Side-chain preferences of a minibinder against a DUF1476 protein

The binder covered a largely helical surface of a DUF1476 domain-containing protein from Alphaproteobacteria, where phenylalanines lay among charged side chains, beside a loop bearing a glutamate and a proline. All structures and binding changes described here were computed, not measured.

Target sequence: MSTFDDRESAYENKFVHDEELRFKATARRNKLLGIWASEKLGFSGEKVDEYAKAVVVSDFEEPGDEDVIRKVMADLNAANTNVSETELREKLVALMGEAIQQIESGSK

Starting binder, 63 residues in four helices: PSLAEIFDELERRFGPGPEEIIRELLKQPVLDDAVFDRFTAGLSEELRRPLYEIYRILREAAQ

This is the structural model for those sequences.
Amino acid sequence: MSTFDDRESAYENKFVHDEELRFKATARRNKLLGIWASEKLGFSGEKVDEYAKAVVVSDFEEPGDEDVIRKVMADLNAANTNVSETELREKLVALMGEAIQQIESGSK
Amino acid sequence: PSLAEIFDELERRFGPGPEEIIRELLKQPVLDDAVFDRFTAGLSEELRRPLYEIYRILREAAQ
């Protein structure tokens, strides 16, 4: 039966360290975007966590950020928020910087 | 490559299922190795290895 140590060794054969950081940062950014959008949507408690996870997994469908943007914009529009797509895209840029900083701090 | 491209390659090699497994794993209240082992029981090591790499990365970001 494989141990956790064996599993981590197999990981090193699949991803380089820089690619791992990119995937972590993108996923963290999407979580942060979900938290931010949850406040606009009026969610609290467990709904925030559930929504943030939904935003993270929405990125699985296609390369790039368009699936995430499409999901969050649709949700914000359905809730009649005053958030524009331009504002959302600017938030994504800012949150990527935050996500990278969080991942680097935790990894160090 | 993006996660979408990674999932497309896994589905080409192993059939549908890899993406759904990761989605279901991330919905679990606890994201430890025992949960991964339970959801991937019976899968080949060729599939479990890349799934574990994806799972490990995403669980850190999602928690």
């Amino acid at each position: 039966m494989s141990t956790f140590d064996d599993r981590e060794s197999a990981y090193e054969n699949k991803f380089v360290h820089d690619e791992e950081l990119r995937f972590k940062a993108t996923a963290r950014r999407n979580k942060l975007l979900g938290i931010w959008a949850s406040e606009k949507l009026g969610f609290s408690g467990e709904k925030v966590d559930e929504y943030a996870k939904a935003v993270v997994v929405s990125d699985f469908e296609e390369p790039g950020d368009e699936d995430v943007i499409r999901k969050v914009m649709a949700d914000l529009n359905a809730a009649n928020t005053n958030v524009s797509e331009t504002e959302l895209r600017e938030k994504l840029v800012a949150l990527m910087g935050e996500a990278i900083q969080q991942i680097e701090s935790g990894s160090k | 490559p993006s996660l979408a491209e990674i999932f497309d390659e896994l589905e080409r090699r192993f059939g549908p299922g890899p993406e759904e497994i990761i989605r279901e794993l991330l919905k679990q209240p606890v994201l430890d190795d025992a949960v991964f082992d339970r959801f991937t029981a019976g899968l080949s090591e060729e599939l479990r290895r890349p799934l574990y790499e994806i799972y490990r990365i995403l669980r850190e970001a999602a928690q």

In the starting model, binder residues Leu3, Phe7, Glu19, Ile22, Arg23 and Leu58 gathered around target Phe60, while binder Ile6 and Ile57 lay against target Phe15 and Phe23. Each round made one mutation in the running best, initially this design, and was judged against it.

Round 1 made Ile22Leu in helix 2, and the modelled interface deteriorated. Isoleucine had rested against target Phe60, whereas the leucine variant could not be placed reliably on the target. The two side chains are alike in size and hydrophobicity, so the position of the branch probably mattered.

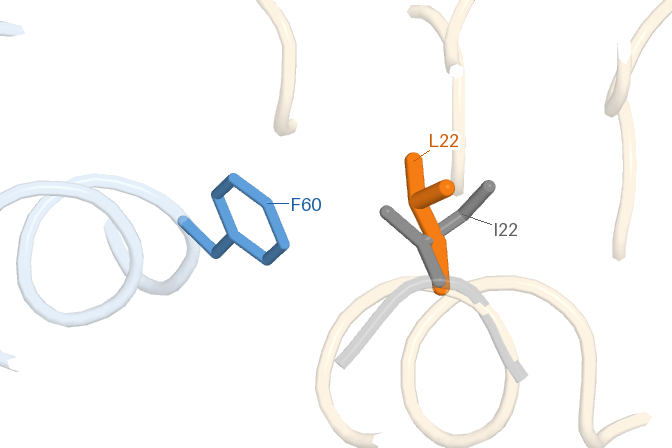
Ile22Leu beside target Phe60, with the old side chain in gray, the new one in orange and the target in blue. Throughout, dashed lines are the polar contacts of just the one model drawn; the text follows the consensus of the predictions, so the two can differ.

Leu58Trp, in helix 4, was predicted to bind worse in round 2. Leucine had also touched target Phe60, and with tryptophan no convincing complex emerged. The indole may have been too bulky for a space shared with several other binder side chains.

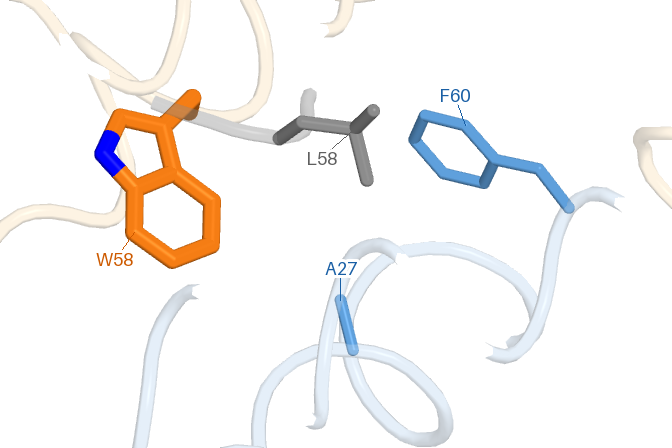
Leu58Trp, superimposed on the earlier design's pose, with target Ala27 and Phe60.

Round 3 tried Ile22Ser, a predicted loss. A small hydroxyl-bearing side chain offers little to replace isoleucine's nonpolar contact with target Phe60, and the binder's placement became uncertain. Taken with the leucine result, this suggested a need for both hydrophobic bulk and a particular shape.

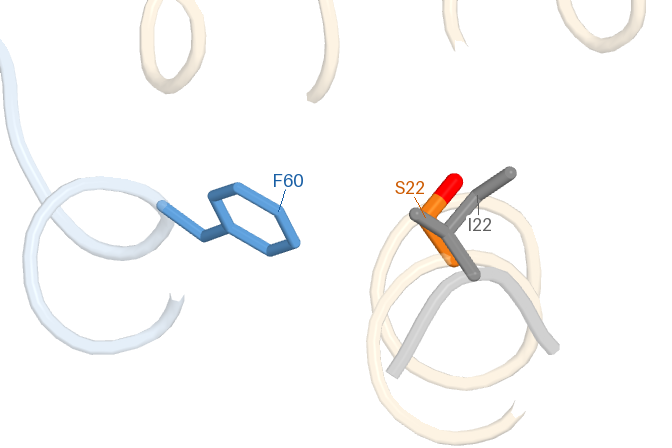
Ile22Ser next to target Phe60.

In round 4, Ile57Tyr in helix 4 was predicted to be severely damaging. Isoleucine had fitted among target Phe15, Glu20, Phe23 and Lys24. The tyrosine variant had no dependable binding geometry, plausibly because a long, rigid ring could not fit among those neighbours.

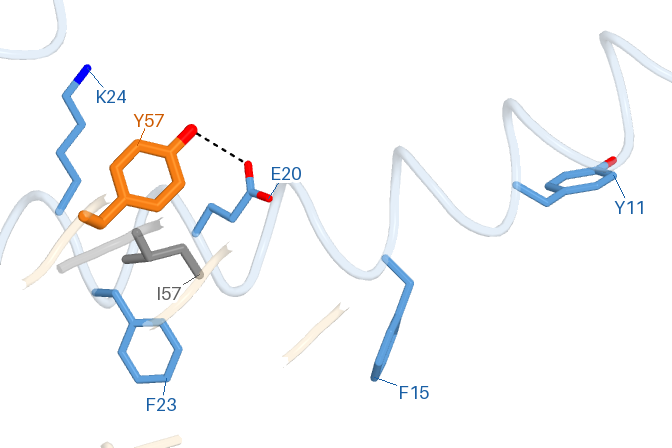
Ile57Tyr among target Tyr11, Phe15, Glu20, Phe23 and Lys24.

Round 5 introduced Phe36Val in helix 3, and the predicted effect was strongly negative. Phenylalanine had only grazed target Arg7, so its contacts do not explain why the model no longer settled on a complex. The ring may instead have supported the binder's own fold.

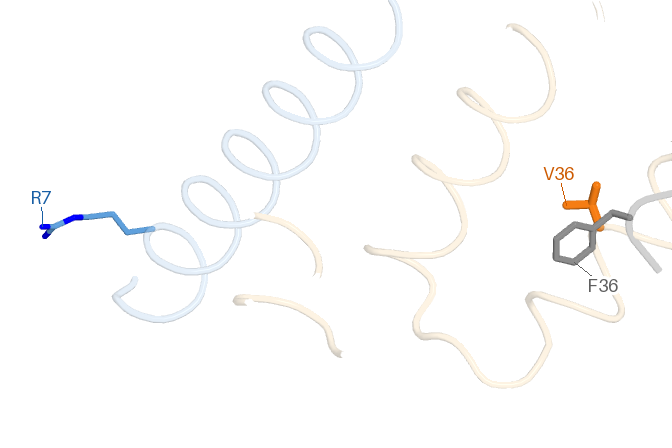
Phe36Val with target Arg7.

Glu5Tyr, in helix 1, left predicted binding about the same in round 6 and was not kept. Glutamate had leaned on target Pro63, while tyrosine made no consistent contact with the target. That touch on the loop apparently contributed little.

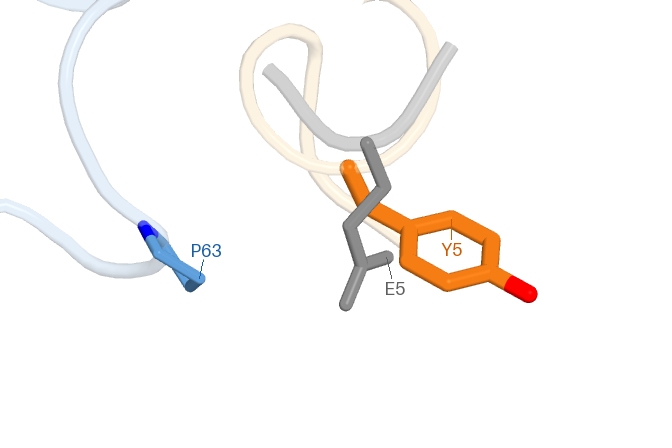
Glu5Tyr with target Pro63.

Round 7 made Phe7Leu in helix 1 and brought a large predicted loss. The binder's ring had met that of target Phe60, and without it the docking was unreliable. Leucine is hydrophobic too, which suggested that the reach or flat face of phenylalanine was what counted.

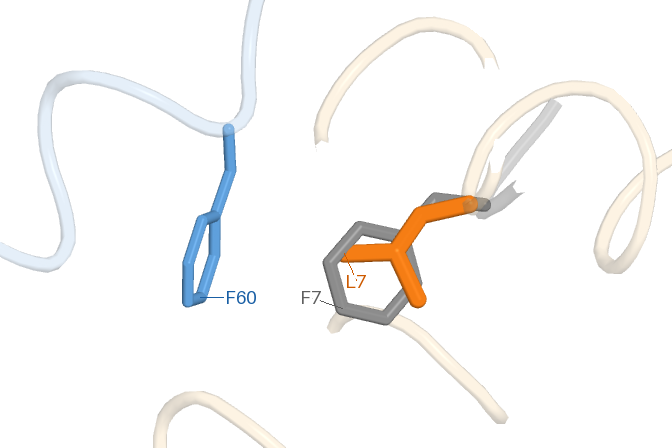
Phe7Leu, superimposed on the earlier design's pose, with target Phe60.

With Arg23His in helix 2, the round 8 variant was predicted to bind worse. Arginine had lain along target Val57 and Phe60 and hydrogen-bonded to the Val57 backbone. The histidine variant gave no trustworthy arrangement, perhaps because a short ring could not provide both the packing and the distant hydrogen bond.

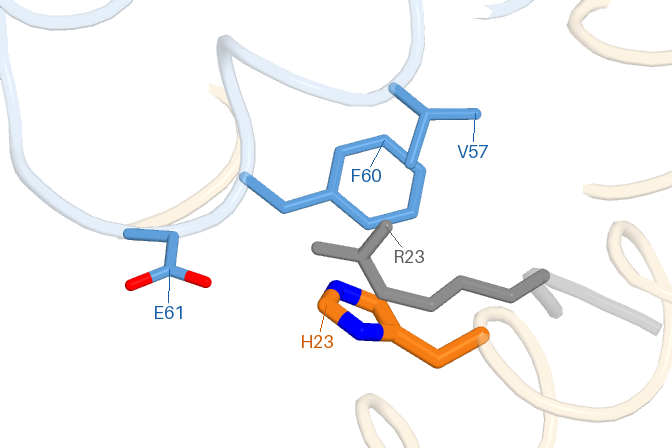
Arg23His with target Val57, Phe60 and Glu61.

Asp37Glu in helix 3, tried in round 9, was predicted to be tolerated, with no real change. Although the charge was conserved, the salt bridge to target Arg7 disappeared and the binder shifted. Binder Glu53 left target Phe15, while binder Arg23 gained a salt bridge to target Glu61. These changes may have cancelled out, and the starting design remained the running best.

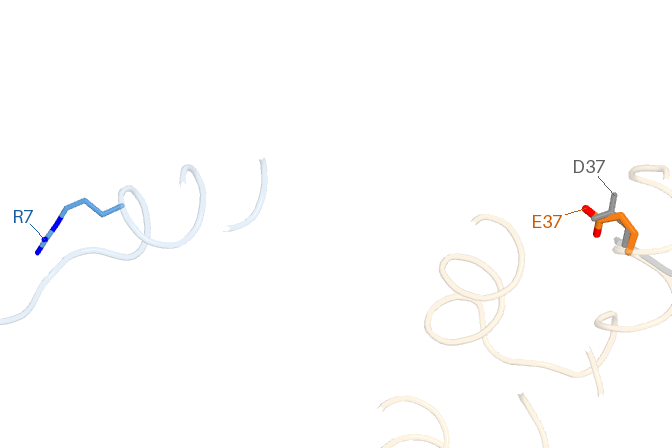
Asp37Glu with target Arg7.

Round 10 made Leu3Tyr in helix 1, and the modelled interface improved greatly. Like leucine, tyrosine packed against target Phe23 and Phe60, but it also hydrogen-bonded to the Phe23 backbone. An aromatic ring with a polar tip probably suited the site because it could fill the space by the phenylalanines and fasten to the main chain as well. This variant became the running best.

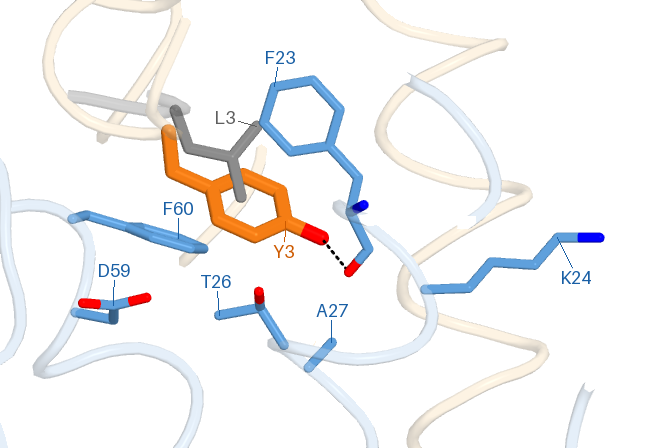
Leu3Tyr with target Phe23, Thr26, Ala27 and Phe60 among the surrounding residues.

On that background, Phe7Met had a negative predicted effect in round 11. Methionine did not maintain the contact with target Phe60, and the binder moved. Binder Tyr3 lost both its hydrogen bond and its contact with Phe60, now touching target Glu19 and Glu20, while binder Ser2 exchanged target Pro63 for Glu19. The ring at position 7 seemed to help hold helix 1 in register.

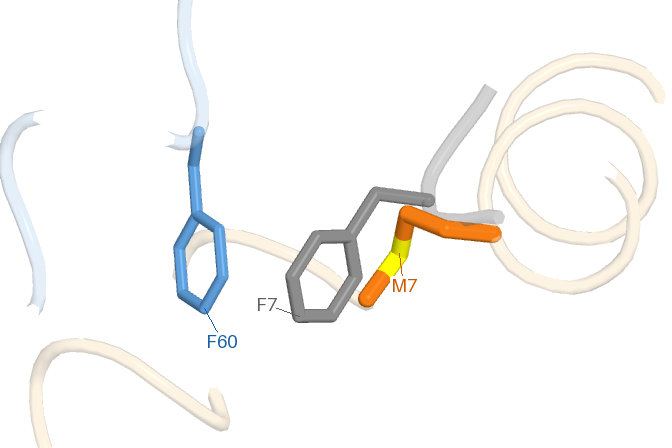
Phe7Met with target Phe60.

In round 12, Ala4His in helix 1 was predicted to bind far worse. Alanine had sat against target Glu62 and Pro63. Histidine kept those contacts and added packing and a backbone hydrogen bond at target Glu61, while binder Leu26 reached target Val57. However, binder Ser2 and Glu5 came away from Pro63, and binder Glu53 from target Phe15. These exchanges do not readily explain so large a loss, though crowding against the loop is a possibility.

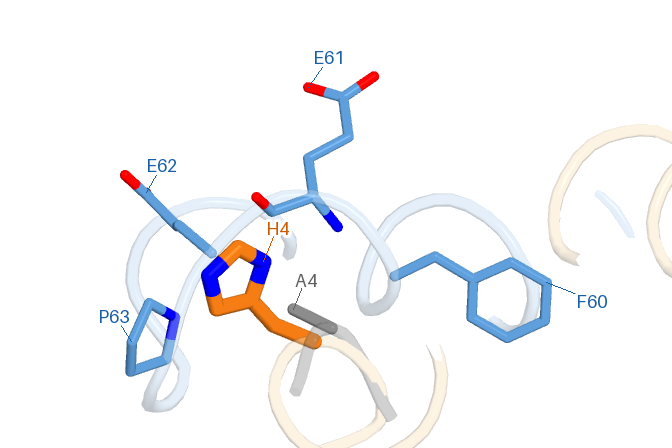
Ala4His beside target Phe60, Glu61, Glu62 and Pro63.

Round 13 repeated Phe7Leu, now alongside Tyr3, and the modelled interface again deteriorated sharply. Leucine failed to hold target Phe60, and the binder slid so that its Ile54 and Leu58 met target Phe23. The Tyr3 hydrogen bond was lost, as were the contacts of binder Ser2 with target Pro63 and binder Ala4 with target Glu62. Neither nonaromatic replacement had stood in for the ring.

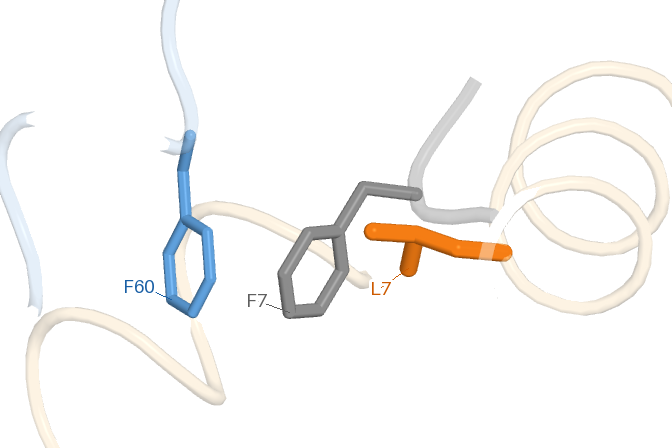
Phe7Leu with target Phe60.

Glu19Arg, in helix 2, produced a large predicted gain in round 14. Arginine kept glutamate's packing against target Phe60 and added a hydrogen bond to that residue's backbone. Binder Arg23 traded its hydrogen bond to target Val57 for a salt bridge with target Glu61. Binder Ala4 also reached Glu61 and binder Leu26 reached Val57, although binder Ser2 left target Pro63. A positive charge probably suited this acidic stretch of the target better than a negative one. The mutation was carried forward with Leu3Tyr.

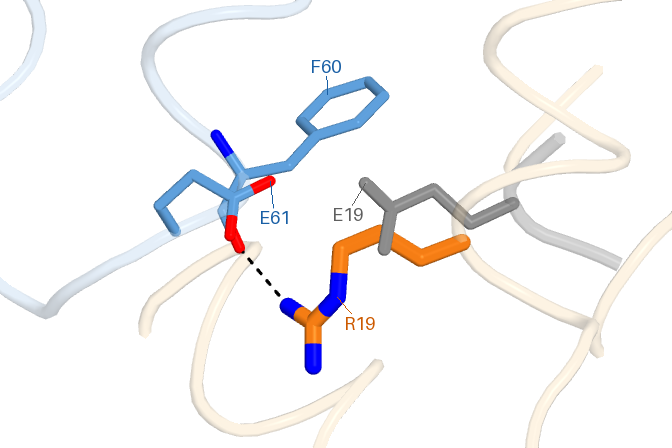
Glu19Arg with target Phe60 and Glu61.

Round 15 placed Ala62Leu at the end of helix 4, and it was predicted to be advantageous. The binder's backbone hydrogen bond to target Lys31 persisted, and the larger side chain now lay against target Lys31 and Lys53. Lysine has a long hydrocarbon stem beneath its charge, which likely gave leucine a nonpolar surface to cover. Leu62 joined the running best.

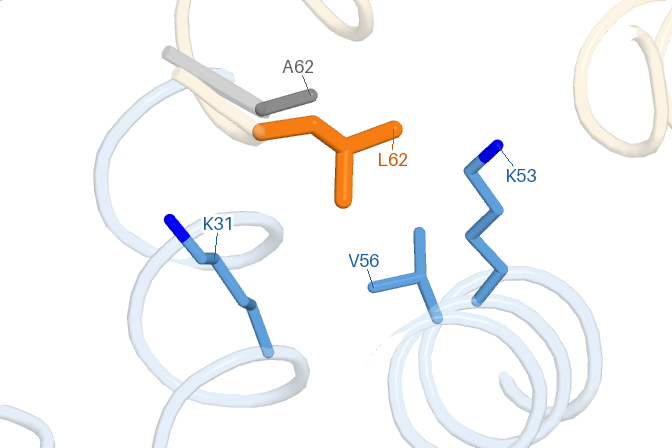
Ala62Leu with target Lys31, Lys53 and Val56.

The predicted effect of Glu53Asp, in helix 4, was neutral in round 16. Glutamate had by then been touching target Tyr11, Glu12, Lys14 and Phe15. Aspartate touched target Asn13, Lys14 and Phe15 and hydrogen-bonded to the Lys14 backbone, while binder Arg56 gained a salt bridge to target Glu8. It appeared to be an even trade, and glutamate stayed.

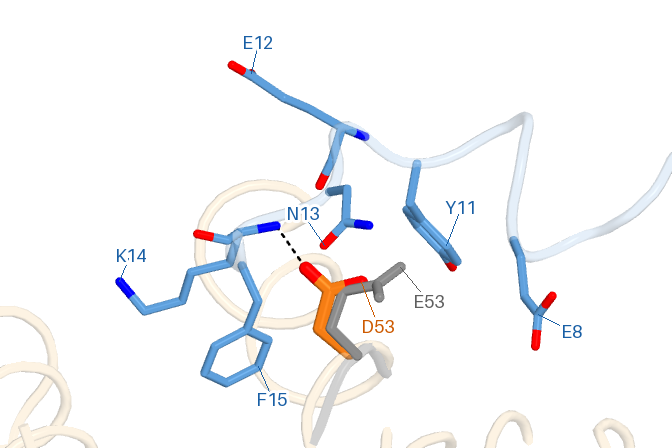
Glu53Asp with target Glu8 and the stretch from Tyr11 to Phe15.

Round 17 made Leu26Val in helix 2, and the modelled interface was about as good as before. Valine preserved the backbone hydrogen bond to target Lys53 and the contact with target Val57, and added packing on Lys53. Some contacts elsewhere lapsed, including that of binder Arg23 with target Phe60. A bond made through the main chain may explain the tolerance, and the mutation was not kept.

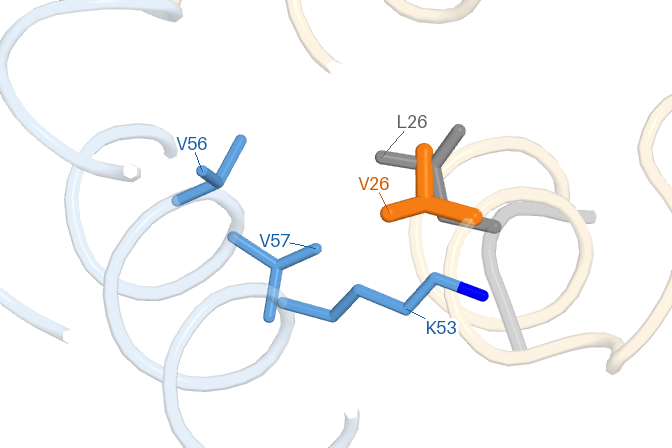
Leu26Val with target Lys53, Val56 and Val57.

The best design overall carried Leu3Tyr, Glu19Arg and Ala62Leu, and was predicted to bind far better than the start.

Its sequence: PSYAEIFDELERRFGPGPREIIRELLKQPVLDDAVFDRFTAGLSEELRRPLYEIYRILREALQ

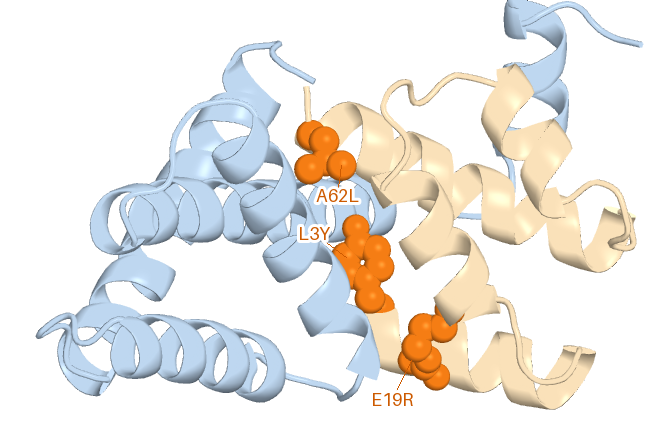
The whole final complex, with the target in pale blue, the binder in pale orange and the side chains of Leu3Tyr, Glu19Arg and Ala62Leu as orange spheres.

The predictions favored a close hydrophobic fit around target Phe60, Phe23 and Phe15, supplied by an aromatic ring at binder position 7, isoleucines at 22 and 57, and leucine at 58. They also favored side chains that combined packing with a polar bond: tyrosine at 3 and arginine at 19 reaching the target backbone, and arginine at 23 pairing with target Glu61. At the edges, they preferred leucine at 62 against the target's lysines and a small alanine at 4 against its loop, while binder positions 5, 26, 37 and 53 accepted the substitutions tried. The changes to avoid, by these predictions, were bulky rings at 4, 57 or 58, loss of the phenylalanine at 7 or 36, histidine at 23, and a reshaped or small polar side chain at 22.